Mutating a minibinder against a bacterial PIN domain-containing protein

The starting design is a helical minibinder of 70 residues: SKEDARIIGKGIAKIVADVYDFYKDDPDFTKKEAKIIADAVAVLMKKQMKEGMIRRRMVEEARKLGFKVN

Its target is a bacterial PIN domain-containing protein, or possibly one domain of it: MFLLDTHTLIWFLDNDSRLPPSTKEQIESAESVFVSIVSLWEIAIKINIGKLTLKTDFQAIEQNLVTQDISILPIDITAIKVYLDLPLHHRDPFDRIIIAQSIDLDLTIVSGDLQFDAYPVTRLWNI

Computed backbone of the complex, before any changes:
């Protein structure tokens, strides 16, 4: 069961080649793929401050996820408890929430960010 | 429960504070963006109410098995 980080989600939605083809194939063939609600937050913020331009219309993202059979994870109390106790190895709060959800739900993170390896998570990134 | 609501409230407040601290020195980040974060908190609180339906479903399934739960 896979949990995409925000960059992987963006590259997947935009069919961006920075998402390696082998990793994209694993996402597409997986039985269960999730994204965190906080990735949608991060995307919205970055678009609003001019740091991100998507090919996909932001308002269409939720429907595109439904079409791709990708589920949006809410922030549950159990993930919040993990987040509050996370050591500060990674400074990005959106990534730290994604890490907390991965630990809480035993999900494999799909991310090219090596900093995730500092936490007790399984990370997938095949070039 | 009241304790669960308190933990959720504390956790969401911490998340919002951490996001604000992460972006506060970015010259493109303004009070408008801080309001976007606060509005996202409101959406999360509504989502948590919907997820309470999932917990209610789990309670109902336990009762079908004969356990006493609230």
């Amino acid at each position: 069961m896979f949990l995409l980080d925000t960059h992987t989600l963006i590259w997947f939605l935009d069919n961006d080649s920075r998402l390696p083809p082998s990793t994209k194939e694993q996402i597409e063939s997986a039985e269960s793929v999730f994204v965190s609600i906080v990735s949608l937050w991060e995307i919205a913020i970055k678009i609003n401050i001019g740091k991100l331009t998507l090919k996909t219309d932001f308002q269409a993202i939720e429907q595109n996820l439904v079409t791709q059979d990708i589920s949006i994870l809410p922030i549950d109390i159990t993930a919040i408890k993990v987040y509050l106790d996370l050591p500060l190895h990674h400074r990005d709060p959106f990534d730290r929430i994604i890490i907390a959800q991965s630990i809480d739900l035993d999900l494999t993170i799909v991310s090219g960010d090596l900093q995730f390896d500092a936490y007790p998570v399984t990370r997938l990134w095949n070039i | 429960s009241k304790e669960d609501a308190r933990i959720i409230g504390k956790g969401i407040a911490k998340i919002v504070a951490d996001v604000y601290d992460f972006y506060k020195d970015d010259p493109d980040f303004t009070k408008k963006e801080a309001k976007i974060i606060a509005d996202a908190v409101a959406v999360l609180m509504k989502k948590q109410m919907k997820e309470g339906m999932i917990r209610r479903r789990m309670v109902e399934e336990a009762r079908k098995l004969g356990f006493k739960v609230n």

The binder's first helix lies along a largely hydrophobic strip running from target I77 and I80 to P93 and F94. Its second helix covers target W41 and I45, and the loop between them reaches target I49 and K51. All structures and mutation effects here are inferred from computational predictions, and none is measured. Each variant carries mutations in the binder and is compared with the baseline, the best design so far.

Could D4E+I7K+I12Y+V41T boost the binder's affinity for the target?

Prediction: Yes, it likely boosts binding greatly. In helix 1, Y12 reaches target I80, whereas isoleucine had no lasting contact, and positions 4 and 7 let go of target I77. The binder shifts, and its Y23 gains a hydrogen bond to target K46. The new seating may explain the gain, though no single mutation can be credited. This variant becomes the baseline.

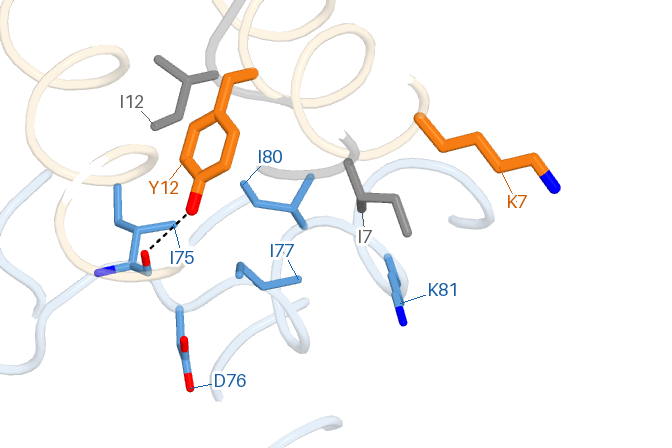
I7K and I12Y near target I77, I80 and K81, with old side chains gray, new ones orange and target residues blue. Dashes in these pictures mark polar contacts in a single prediction; the text follows the consensus of the predictions, so the two can differ.

Is G11F+I15W+D28E+Q48S a gain, a loss or neutral for binding?

Prediction: Neutral. F11 and W15 spread helix 1 over more of the target, both touching its Y83 and I97. However, S48 drops glutamine's hydrogen bond to the target I75 backbone, and binder Y12 leaves target I80. These changes may cancel out, and the baseline stays.

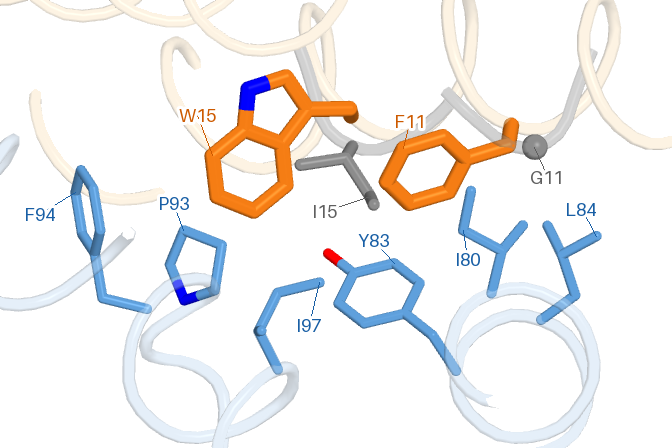
I15W and G11F beside target Y83, L84, F94 and I97.

Would you classify D18F+V19W+F22V+M53Y as affinity-enhancing, affinity-reducing or neutral?

Prediction: Strongly affinity-reducing. F18 cannot keep aspartate's hydrogen bond to target Y83, and the smaller V22 holds target P93 but loses R91 and D92. The binder also shifts, perhaps to accommodate its bulky W19.

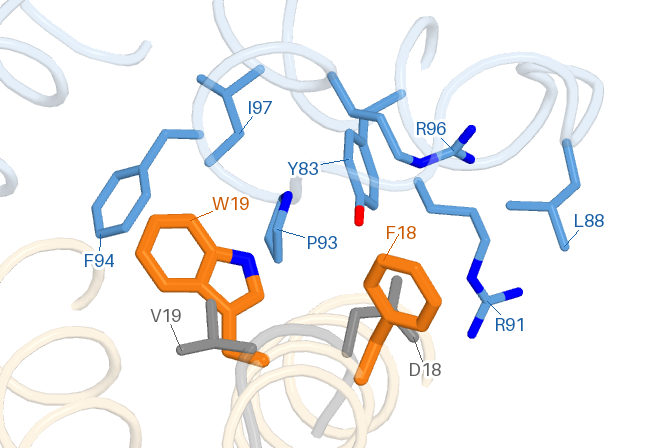
D18F and V19W among target Y83, P93, F94 and R96.

Which category fits T41W+R55K: affinity-enhancing, affinity-reducing or affinity-neutral?

Prediction: Affinity-reducing. Binder T41 in helix 2 only grazes the target, while tryptophan meets target V38, W41, F94 and I97. Yet binder V19 and I37 both lose target F94, suggesting that the large ring displaces useful packing. Position 55 stays off the interface.

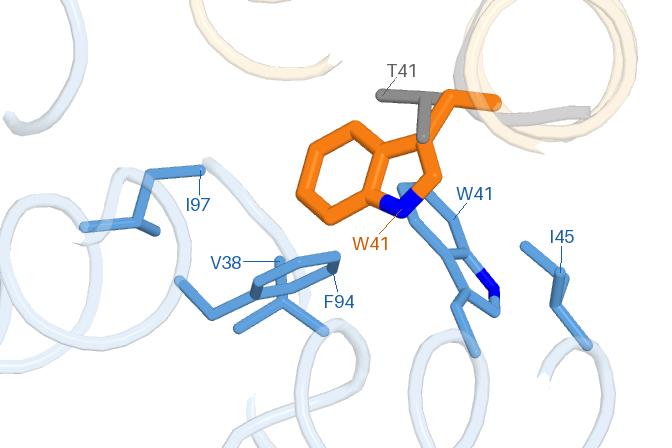
T41W facing target V38, W41, F94 and I97.

How does T41W+L44W affect the thermodynamic favourability of binding?

Prediction: It goes down sharply. Both tryptophans contact target V38, W41 and I75, but binder Y12, I37 and A40 lose target I80, F94 and I45, respectively. Extra bulk on helix 2 again seems to cost contacts elsewhere.

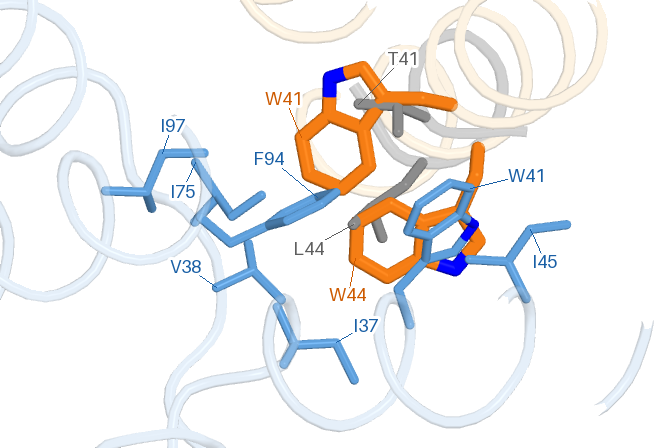
T41W and L44W against target V38, W41 and I75.

What is the effect of Y12L+F22M+L44E+R56K on binding?

Prediction: Negative, and strongly so. The binder cannot be placed reliably, so its new contacts are unknown. Losing the rings that cover target I80 and P93 could contribute, as could putting a carboxylate beside target W41.

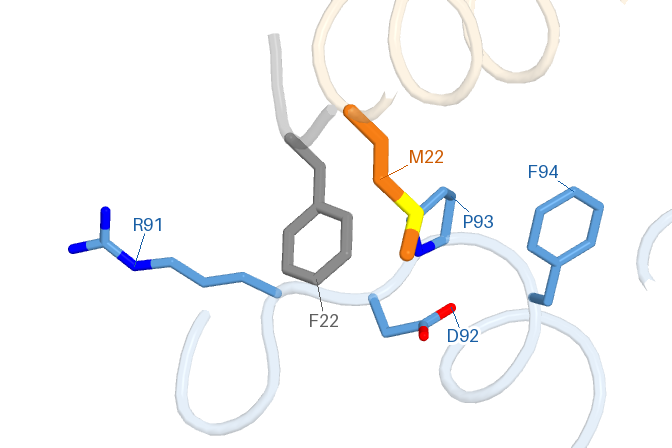
F22M with target R91, D92 and P93.

Could D18E+L44K strengthen the binder's hold on the target?

Prediction: Yes, it likely boosts binding. E18 keeps the hydrogen bond to target Y83 and, being one carbon longer, makes a salt bridge to target R96 that the baseline lacks. K44 lies against target W41, as leucine did, and adds target I45, plausibly using its long hydrocarbon stem. Either mutation may be responsible, and both enter the baseline.

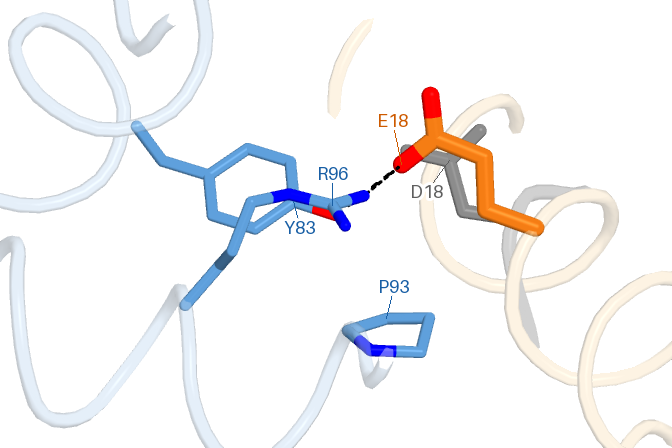
D18E beside target Y83, P93 and R96.

Should G11A+D28G be labelled a gain, a loss or neutral for binding?

Prediction: Loss. A11 rests on target L84, and loop residue G28 preserves the backbone hydrogen bond to target K51. But binder E4 loses its salt bridge to target K81, and binder I8 leaves target I80 and K81. The added methyl may nudge helix 1 away, or glycine may loosen the loop.

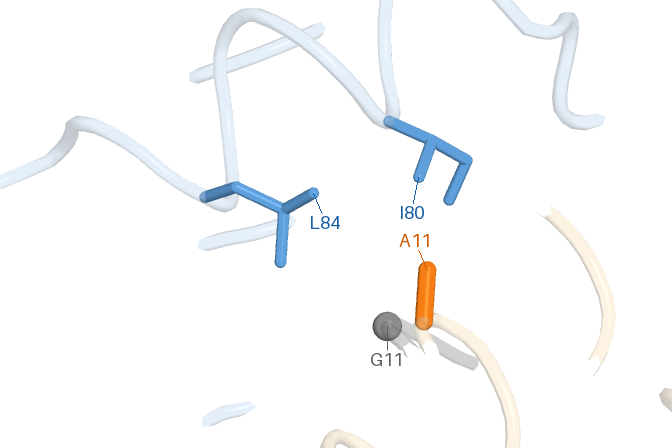
G11A next to target I80 and L84.

Is E4I+I8L+E18R+Y23F affinity-enhancing, affinity-reducing or neutral toward the target?

Prediction: Affinity-reducing, by a wide margin. R18 brings a positive charge up to target R96, replacing a salt bridge with probable repulsion, and loses the hydrogen bond to target Y83. F23 lacks the hydroxyl that bonded to target K46, while I4 forfeits the salt bridge to target K81.

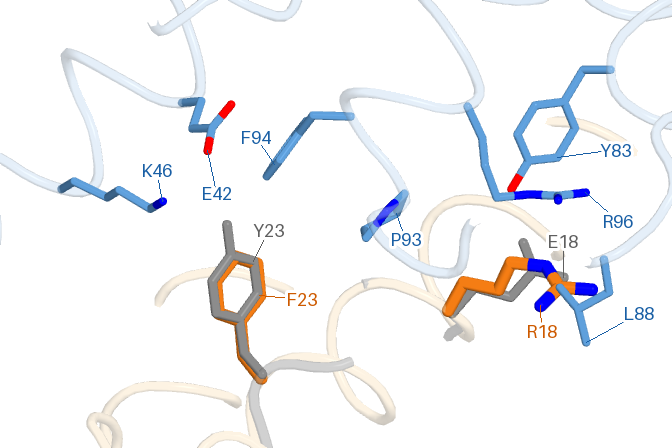
E18R and Y23F with target K46, Y83, F94 and R96.

How would you categorise the effect of F22I+E33D on affinity?

Prediction: Strongly affinity-reducing. Branched I22 loses target D92 from the R91 to P93 loop stretch that phenylalanine covers. In helix 2, the shorter D33 touches target I49 and no longer forms a salt bridge with target K51. Reach seems to matter at one or both positions.

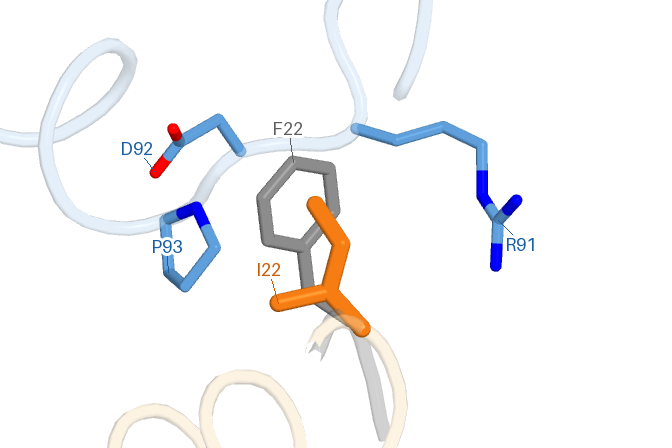
F22I against target R91, D92 and P93.

What happens to the favourability of binding with E18Q+F22L+E33G+I37T?

Prediction: It falls steeply, and no dependable binding arrangement emerges. The mutations remove the charges paired with target R96 and K51, the ring on target P93 and some hydrophobic bulk on target I45 and I49, probably too many anchors at once.

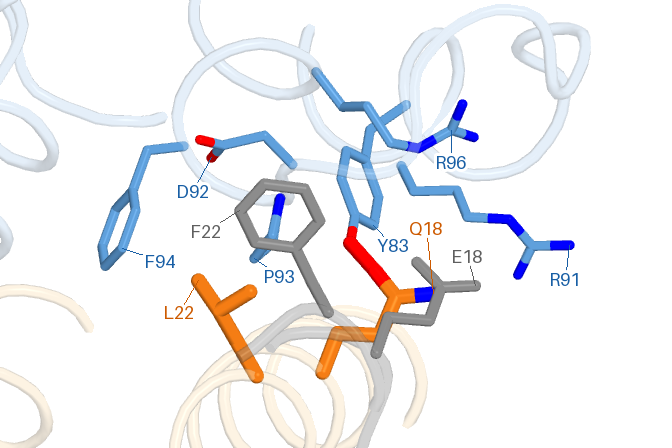
E18Q and F22L with target Y83, P93 and R96.

Briefly, what does Y12D+F22A+A40L+T41I do to binding?

Prediction: The effect is strongly negative. D12 loses target I80, and A22 retains only target P93. L40 stays on target I45 and I41 adds target W41 and I45, but this apparently cannot make up for removing two aromatic rings from helix 1.

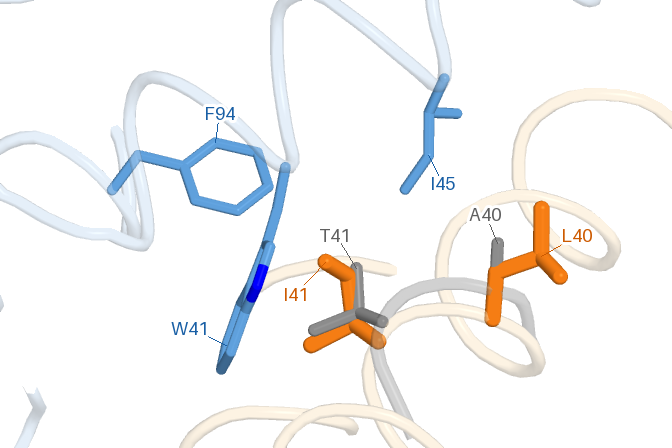
T41I and A40L near target W41, I45 and F94.

Could I36E+V43S boost affinity for the target?

Prediction: No, binding likely stays level. In helix 2, E36 leans on target I49, which isoleucine only brushed, and position 43 has no lasting contact either way. The other contacts hold, and the baseline is unchanged.

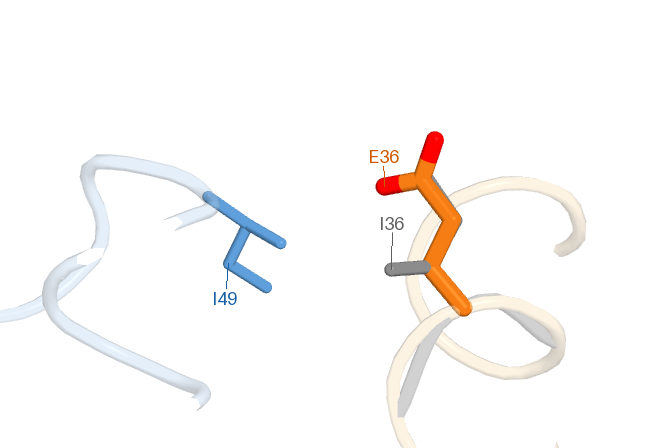
I36E beside target I49.

Which label suits binding by Y12F+V19I+F22I+F29Q: gain, loss or neutral?

Prediction: A large loss. In the baseline, these positions touch target I80, the stretch from R91 to F94, and K51. The variant has no trustworthy placement, so its contacts cannot show which mutation matters.

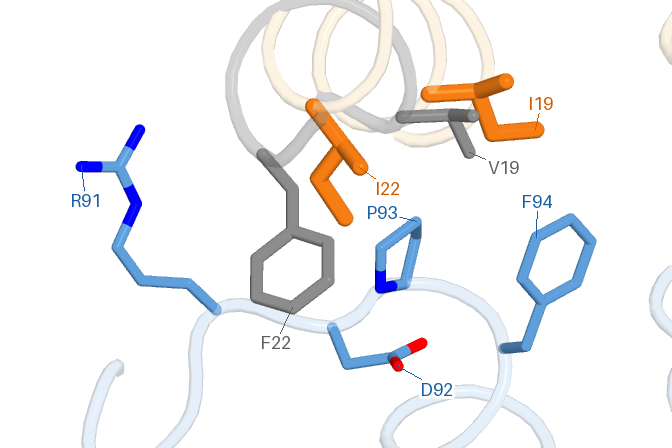
F22I and V19I with target R91, D92, P93 and F94.

Does I37L+Q48W class as affinity-enhancing, affinity-reducing or neutral?

Prediction: Affinity-reducing. Binder L37 adds target F94, and W48 spreads onto target I37 and V38. However, glutamine's hydrogen bond to the target I75 backbone disappears, binder K44 loses target I45, and binder M45 loses target W41. The added packing seems a poor exchange.

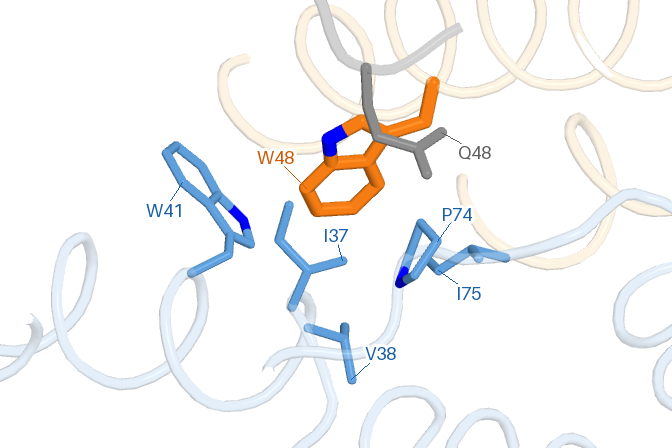
Q48W among target I37, V38, W41 and I75.

Into which affinity category does F22M+D28G+K44Q+I54T fall?

Prediction: Strongly affinity-reducing. M22 loses target R91, Q44 loses target I45, and T54 in helix 3 releases target I77. The binder shifts and its Y23 leaves target F94, consistent with packing that thins at several sites.

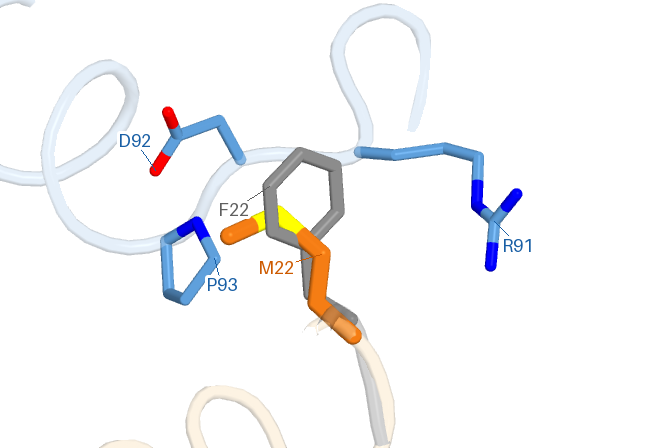
F22M near target R91, D92 and P93.

How is the thermodynamic favourability of binding affected by I36E+M58F?

Prediction: It goes up. The contacts do not explain why: E36 only skims target I49, position 58 in helix 3 has no lasting target contact before or after, and binder I8 loses target I80. Since I36E+V43S is predicted to be neutral, F58 may help through the binder's own fold, but it is never tested alone. Both mutations are kept.

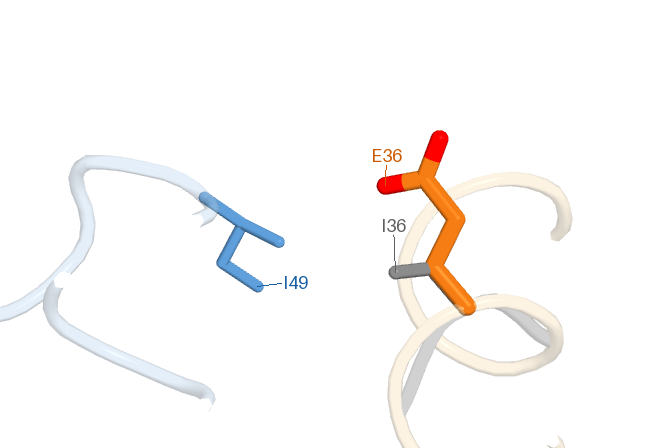
I36E next to target I49.

This last variant is the best overall, with a confidently modelled interface and far better predicted binding than the start. It carries D4E+I7K+I12Y+D18E+I36E+V41T+L44K+M58F: SKEEARKIGKGYAKIVAEVYDFYKDDPDFTKKEAKEIADATAVKMKKQMKEGMIRRRFVEEARKLGFKVN

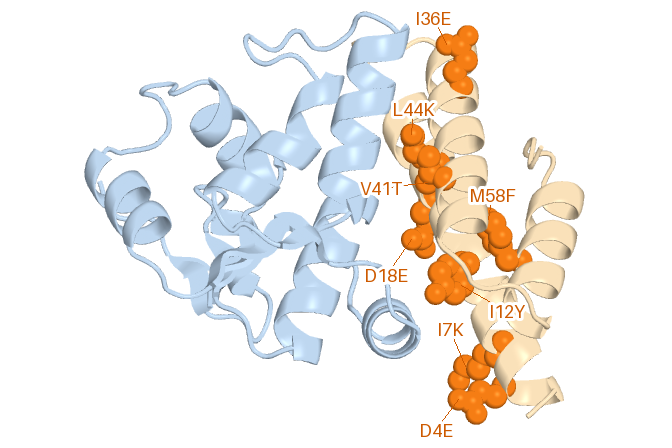
The final complex, with the target pale blue, the binder pale orange and side chains that differ from the start as orange spheres.

What does this target want from a binder?

The predictions favour a hydrophobic face edged with well-matched polar groups. On helix 1, that means Y12 on target I80, I15 on target Y83 and I97, V19 on target P93 and F94, and the F22 ring across target R91 to P93. Every variant that replaces F22 fares far worse, although none changes it alone. The favoured polar groups are glutamates at binder positions 4, 18 and 33, paired with target K81, R96 and K51, along with binder Y23 and Q48 hydrogen-bonding to target K46 and the I75 backbone.

Over target W41, I45 and F94, the predictions favour modest or slender side chains on helix 2: I37, A40, T41 and K44. They disfavour variants with tryptophan at binder positions 41, 44 or 48, a positive charge facing target R96, or the ring removed from binder position 12 or 22. Extra packing does not appear to pay when it displaces existing contacts.